Side-chain substitutions in a minibinder against TonB

The starting design was a helical minibinder of 76 residues, modelled with its first helix, a loop and the start of its third helix against TonB, a protein from Gammaproteobacteria. The structures and binding effects described here, however plausible, were computed and not measured.

Target sequence: MKNNNTAPARTAPSTSTAAAKPTVTAPSGPRAISRVQPSYPARAQALRIEGTVRVKFDVSPDGRIDNLQILSAQPANMFEREVKSAMRRWRYEQGRPGTGVTMTIKFRLNGVEIN

Starting binder: SLEEEIIDRFLDEFDELLDMYEDGEINFRQLARKFRRAFRNYIRNGGRRDPTRYLDDEEKEIFYELLREYYEYERQ

Predicted structure:
Amino acid sequence: MKNNNTAPARTAPSTSTAAAKPTVTAPSGPRAISRVQPSYPARAQALRIEGTVRVKFDVSPDGRIDNLQILSAQPANMFEREVKSAMRRWRYEQGRPGTGVTMTIKFRLNGVEIN
Amino acid sequence: SLEEEIIDRFLDEFDELLDMYEDGEINFRQLARKFRRAFRNYIRNGGRRDPTRYLDDEEKEIFYELLREYYEYERQ
């Protein structure tokens, strides 16, 4: 067996390949209509710092994010502002609320990934 | 709805103020002054919802500090 059909593949679990795209594959989760991508902070760009922010939030019935929390940020105090700014502009399908949705946002020098 | 547009406009402005403050473009006193204008405009435009709905704990803390300073200023 060649790992040929396993190595990729993260294709199923790594739907993060659509990092900038809404995570709409959740069976019962909220469905994103529009997710503004976070900007890369200028300071982090200049210092070539990459990072990861994990968030938890609810989606209200009117399609807005509610109760946003930063679960972790590595490094701290670098990317959170941009994540919060972008997420305030996110819109989800009305009538499909959810609680405790988690996501990971990765800041890489070649682009921001959301999964 | 008009209510949603009013709070969205305020939150966009607040986000810009926080960005300027965190980048060092303005200090806390300047932030407080700009916040007072933004919040007064929010109220005058009919804003009634709690703006902290989308804010995390750290943002809530600074928002409440700014709000406290707003009310103290208005009482002078």

The interface was largely one of binder acids meeting target bases. On the first helix, D8 paired with the target's R64 and R91, D15 with its R81 and R88, and E22 with its R81, while L11 and L18 rested against target R88 and R81 respectively. Further along, the binder's R53, Y54 and D56 met target D62, R64 and K84, in that order, and its E59 paired with target R81 and R88.

Every substitution was in the binder, and each variant was compared with its parent, the best design up to that point. Substitutions were carried forward only when a variant became the parent.

The first variant combined E4D and E5R on the first helix. E4 had only grazed target R64, and E5 had no lasting contact with TonB. According to the model, the pair likely had no effect on binding. D4 formed a salt bridge with target R64, R5 found no partner, and D15 stopped packing against target S85.

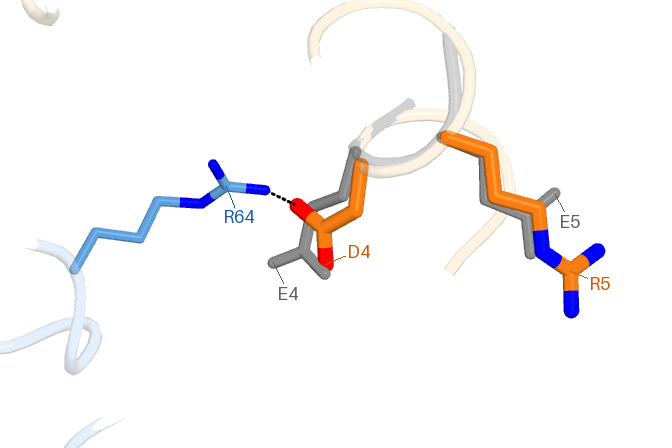
E4D and E5R near target R64, with the old binder laid onto the new pose, old side chains in gray, new ones in orange and target residues in blue. Dashes in these pictures mark polar contacts in a single prediction; the text goes by what most predictions agree on, which may be fewer bonds.

D19R reversed a charge on the first helix, where D19 had sat close to the target's likewise negative E82. There was reason to expect much stronger binding, and this variant became the parent. R19 paired with target E82 and lay against target R81, while R53 gained a salt bridge to target D66. Relieving the repulsion probably accounted for much of the gain.

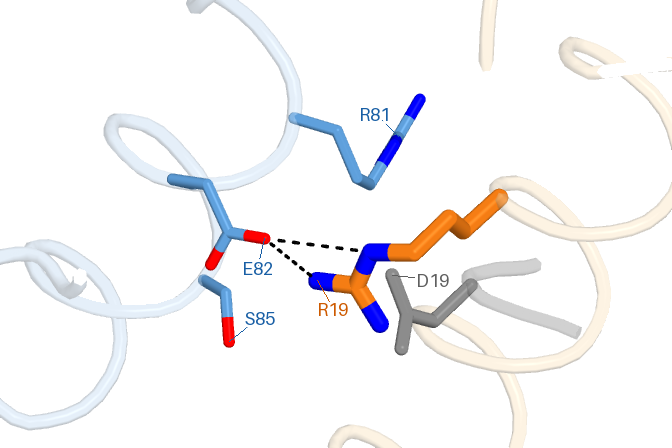
D19R beside target R81, E82 and S85.

N45A altered a second-helix residue with no regular target contact. Applied to the new parent, it was predicted to disfavor binding strongly. A45 made no contact either, but R53 lost its links to target S60 and D62. The asparagine may have helped set up the loop that follows it.

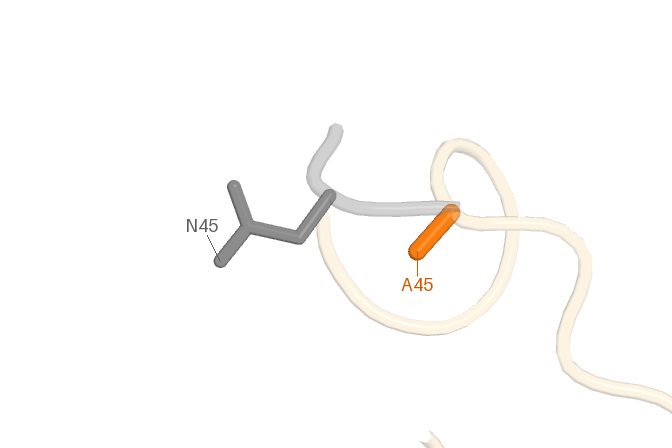
N45A, with no target residue near enough to draw.

E4D was next paired with Y54M. In this parent E4 had no settled partner, while Y54, in the loop, lay against target R64 and hydrogen-bonded to target R88 through its backbone. Predicted binding got much worse. D4 paired with target R64, and M54 packed against target R64 and R88 without the backbone bond. D23 picked up target R81, but D15 and L18 let go of it, and R19 lost target E82. This variant alone could not separate the two substitutions.

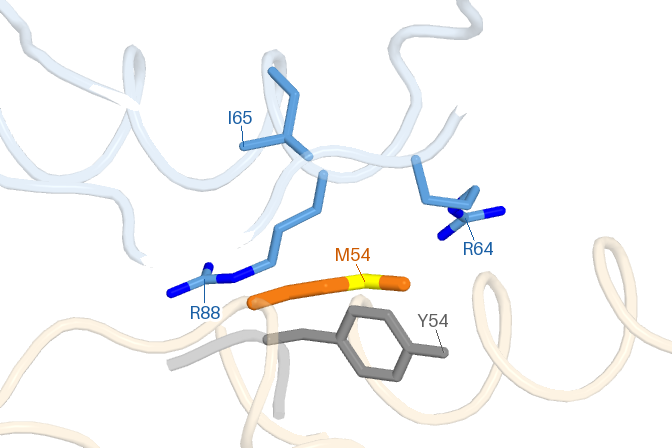
Y54M among target R64, I65 and R88.

L11F and L18M changed the first-helix leucines that rested on target R88 and R81, respectively. By the model's account, they likely diminished binding. F11 kept the contact with R88, whereas M18 hardly reached R81. D8 gained target R89 and D23 gained target R81, but the salt bridges from D15, R19 and R53 to target R81, E82 and D66 disappeared. Looser packing at position 18 was one possible cause.

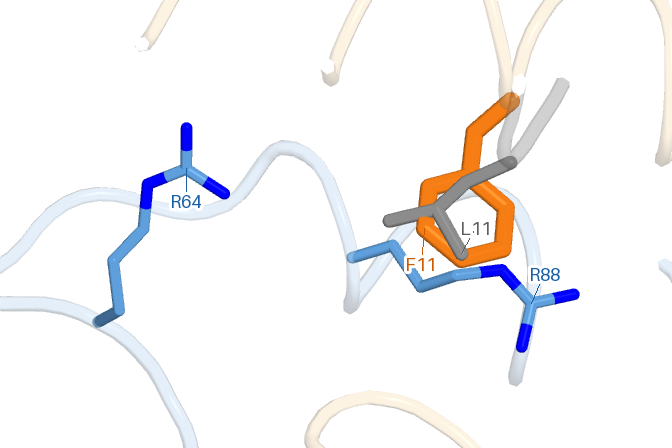
L11F beside target R64 and R88.

D57S removed a charge early in the third helix, at a position with no persistent target contact. There was reason to expect far weaker binding. S57 also stayed clear of TonB, yet R19 lost target E82 and R53 lost target D62. The contacts did not explain why, though aspartate often stabilizes the first turn of a helix.

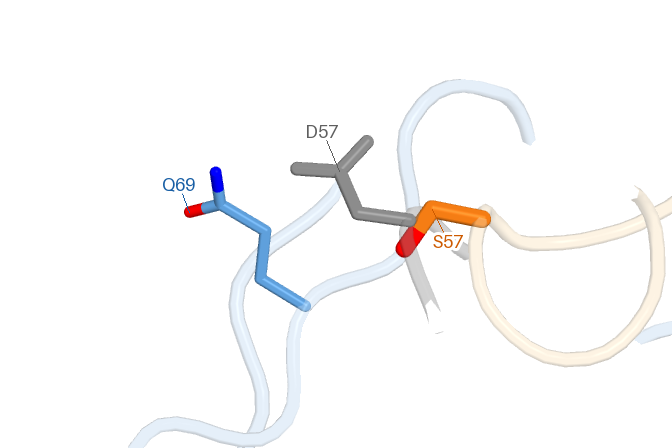
D57S near target Q69.

E4D and I7L changed two first-helix residues, neither in steady contact with the target. Applied to the parent, they heavily disfavored binding in the model. D4 paired with target R64, and L7 just brushed it. Once more, D23 took up target R81 as D15 and L18 left it, and R19 parted from target E82. The new salt bridges apparently did not make up for that rearrangement.

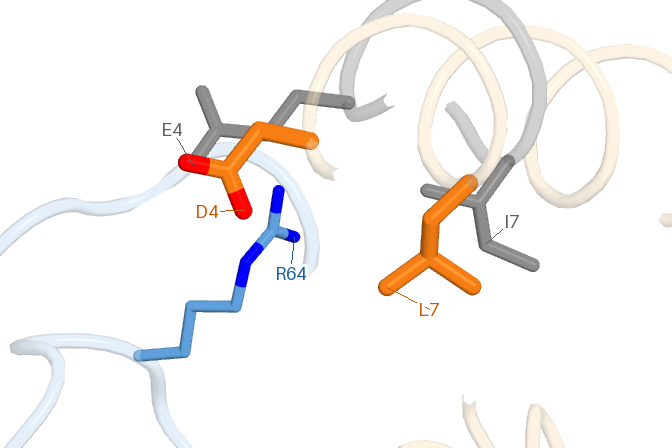
E4D and I7L beside target R64.

Another variant joined L11F, at the leucine lying on target R88, with N45A, away from the interface. Computed binding got worse. F11 still packed against R88, A45 had no partner, and R19 lost target E82. The decline was smaller than with N45A alone, suggesting that phenylalanine offset some of the cost.

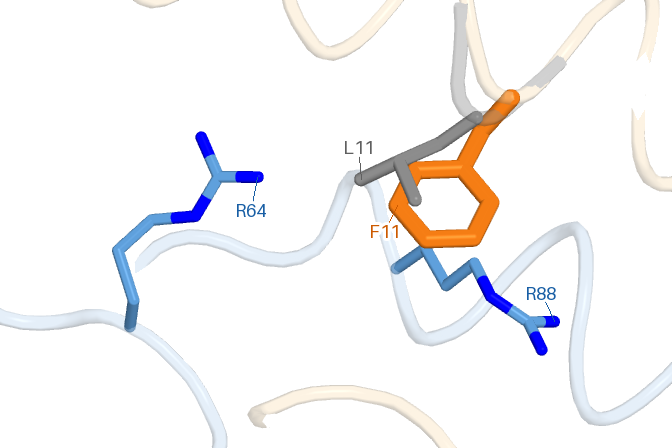
L11F next to target R64 and R88.

D12N and E59R replaced two acids. D12, on the first helix, had paired with target R89, and E59, on the third, with target R81, K84 and R88. On the model's evidence, the combination likely diminished binding severely. No reliable pose emerged. Neutralizing one acid and putting arginine among positive side chains could each have hurt, and neither was tried separately.

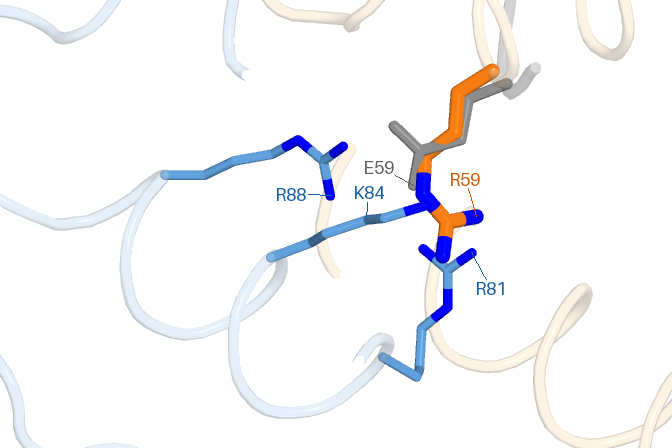
E59R facing target R81, K84 and R88, with the variant laid onto the earlier design's pose.

Y54M was then made alone, replacing the tyrosine that packed on target R64 and whose backbone bonded to target R88. There was reason to expect much weaker binding. M54 kept both contacts and also packed on R88, but the binder shifted. E4 and D8 gained target R91 and R89, respectively, while D15 lost its salt bridge to target R81 and its packing on target S85, and L18 left R81. With the rest of this parent unchanged, methionine seemed to seat the first helix less well.

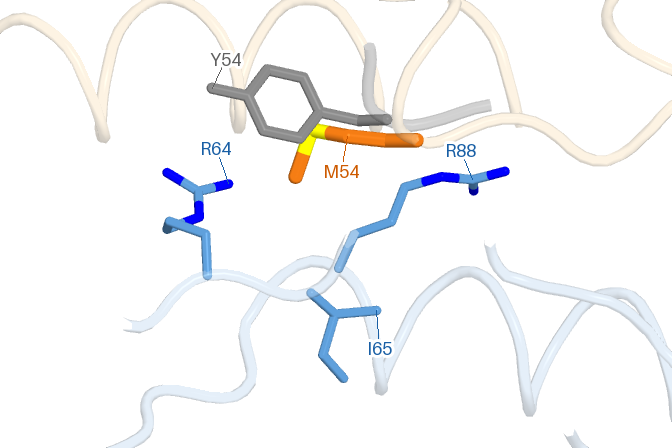
Y54M with target R64, I65 and R88.

L18M alone replaced the leucine resting on target R81. Applied to the parent, it was computed to disfavor binding sharply. M18 held no stable contact, and although D23 gained target R81, both D15 and E59 lost it, and R19 lost target E82. The more flexible methionine may have supported the arginine less well. The earlier decline with L11F alongside had been milder, again hinting at compensation.

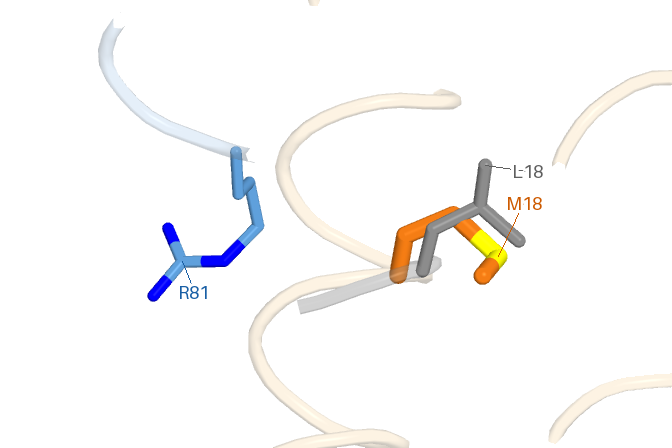
L18M beside target R81.

R53N shortened and neutralized the loop arginine that hydrogen-bonded to target S60 and paired with target D62 and D66. Predicted binding got far worse. The model could not place the binder with confidence, plausibly because asparagine had neither the reach nor the charge for this acidic patch.

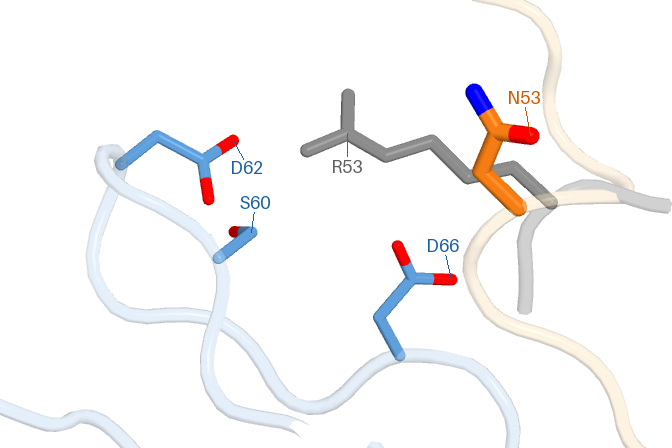
R53N near target S60, D62 and D66.

R53Y replaced the same arginine, together with D56S at the loop aspartate that packed and paired with target K84. From the modelling, the two likely diminished binding greatly. Again there was no dependable pose. Tyrosine's bulk and hydroxyl could not supply a positive charge, which fitted the R53N result, although the contribution of D56S remained unknown.

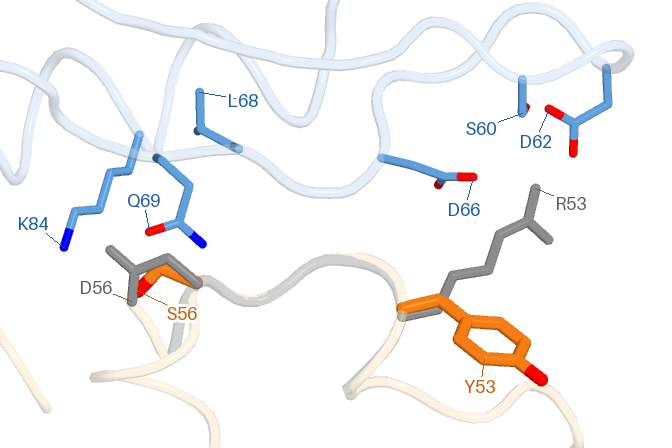
R53Y and D56S near target S60, D62, D66 and K84, with the variant laid onto the earlier design's pose.

L11F and Y54M were then combined. L11 had rested on target R88, and Y54 had packed on target R64 with a backbone bond to R88. There was reason to expect stronger binding, and this variant became the parent, carrying D19R with it. The pose shifted, with both F11 and M54 packing on R88 and M54 keeping the tyrosine's contacts. E4, D23 and R49 gained target R91, R81 and S60, respectively, while D15 and L18 lost their contacts with R81 and R19 lost target E82. Since Y54M alone had fared so poorly, its value depended on F11. The larger ring and the slimmer methionine may have complemented each other around the same arginine.

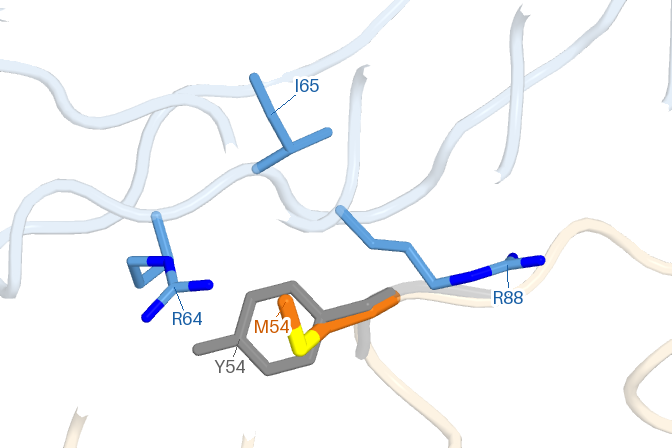
Y54M by target R64, I65 and R88, with the old binder laid onto the new pose.

L55V shortened a loop residue that packed against target R88 in the new parent. It was predicted to disfavor binding strongly. V55 scarcely reached the arginine, and the binder moved. D56 met target L68 and E58 paired with target K84, while E59 stopped packing on K84. Valine was probably too short to maintain the nonpolar contact with R88.

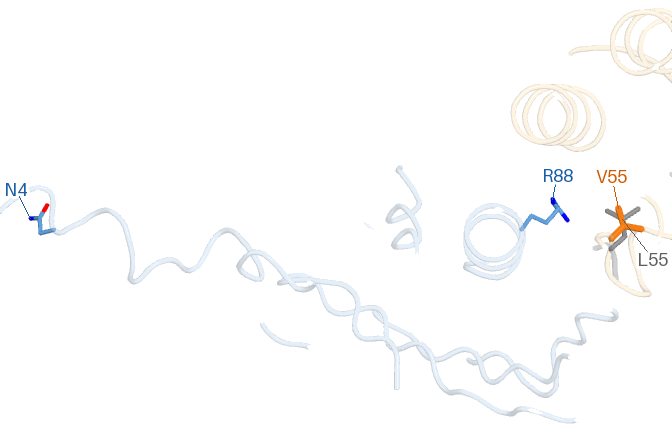
L55V with target N4 and R88.

E4G removed the side chain that now packed and paired with target R91, and L67K changed a fourth-helix residue with no regular target contact. Modelled binding got worse. In a shifted pose, G4 made only a backbone hydrogen bond to target R64, and K67 had no partner. The lost salt bridge or a less stable binder helix could have been responsible.

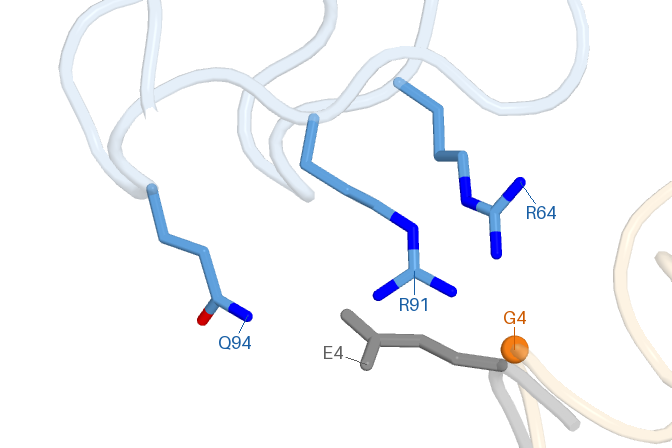
E4G near target R64, R91 and Q94.

E4D alone shortened that same partner of target R91 while keeping its charge. According to the model, it likely left binding unchanged, and the parent was retained. The pose shifted, and D4 kept its contacts with R91 while adding a salt bridge to target R64. Either acid seemed adequate, suggesting that the earlier declines involving E4D owed more to the accompanying substitutions.

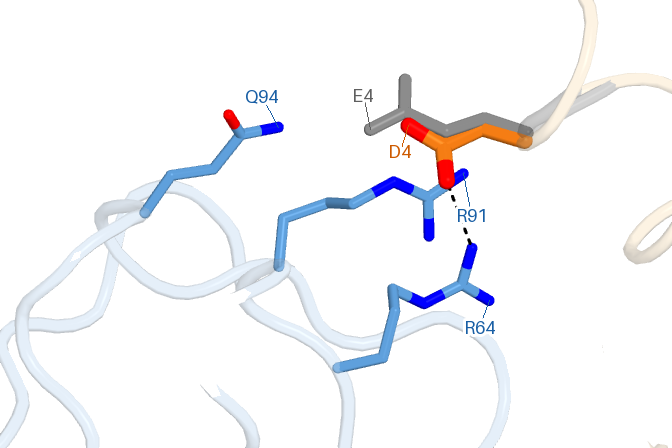
E4D near target R64, R91 and Q94.

F63T and E69Y altered the third and fourth helices, where neither original residue held a target contact. There was reason to expect weaker binding. Neither replacement engaged TonB, but the pose moved. K60 gained a hydrogen bond to target N67, while M54 lost its backbone bond to target R88 and L55 its packing there. A change in the binder's own packing may have displaced the loop.

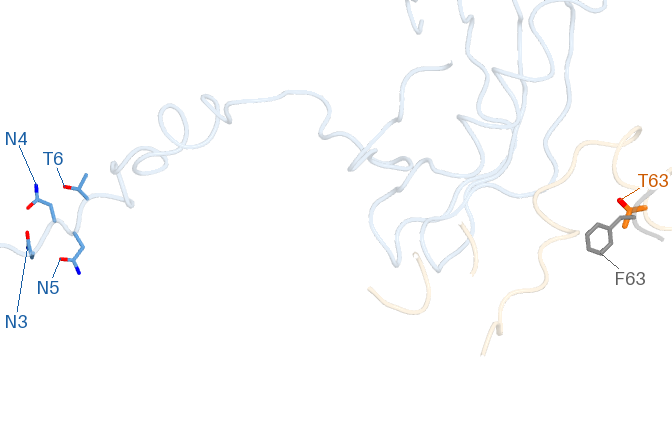
F63T near target N3, N4, N5 and T6.

The best design overall carried L11F, D19R and Y54M. It had a confidently modelled interface and was predicted to bind far better than the start.

Final binder: SLEEEIIDRFFDEFDELLRMYEDGEINFRQLARKFRRAFRNYIRNGGRRDPTRMLDDEEKEIFYELLREYYEYERQ

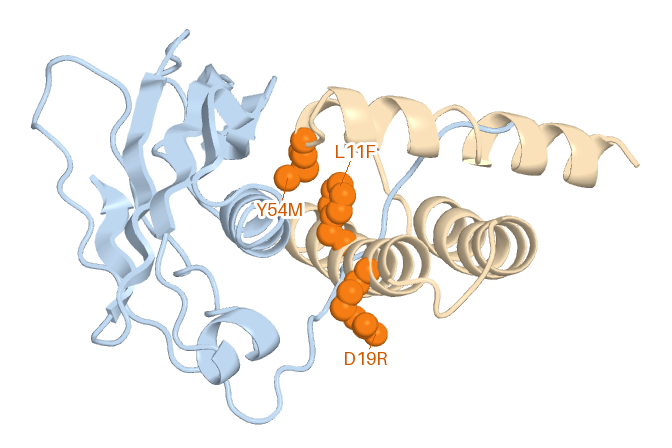
The final complex, with the target in pale blue, the binder in pale orange and side chains differing from the start as orange spheres.

Taken together, the predictions favored acidic side chains across TonB's basic face. In the final model, binder E4 and D8 served target R91, with D8 also reaching R64. Binder D12 and D15 served target R89, binder E22 and D23 target R81, and binder D56 and E59 target K84, while D15 and E59 also paired with target R88. Position 4 accepted either acid, and its extra salt bridge brought no predicted gain.

The target's acidic spots called for the opposite charge. Binder R49 and R53 covered the patch around target D62 and D66, and neither replacement of R53 gave a trustworthy pose. At position 19, arginine was preferred to aspartate. Its salt bridge to target E82 was absent from the final model, so avoiding repulsion and packing on target R81 may have mattered more.

Around target R88, the predictions favored nonpolar packing from F11 and M54 as a pair, supported by the full length of L55. They argued against methionine at 54 without F11, methionine at 18, valine at 55, and losing the acids at 12 and 59 together. They also favored keeping N45 and D57, whose replacement was costly even though neither had a steady contact with the target.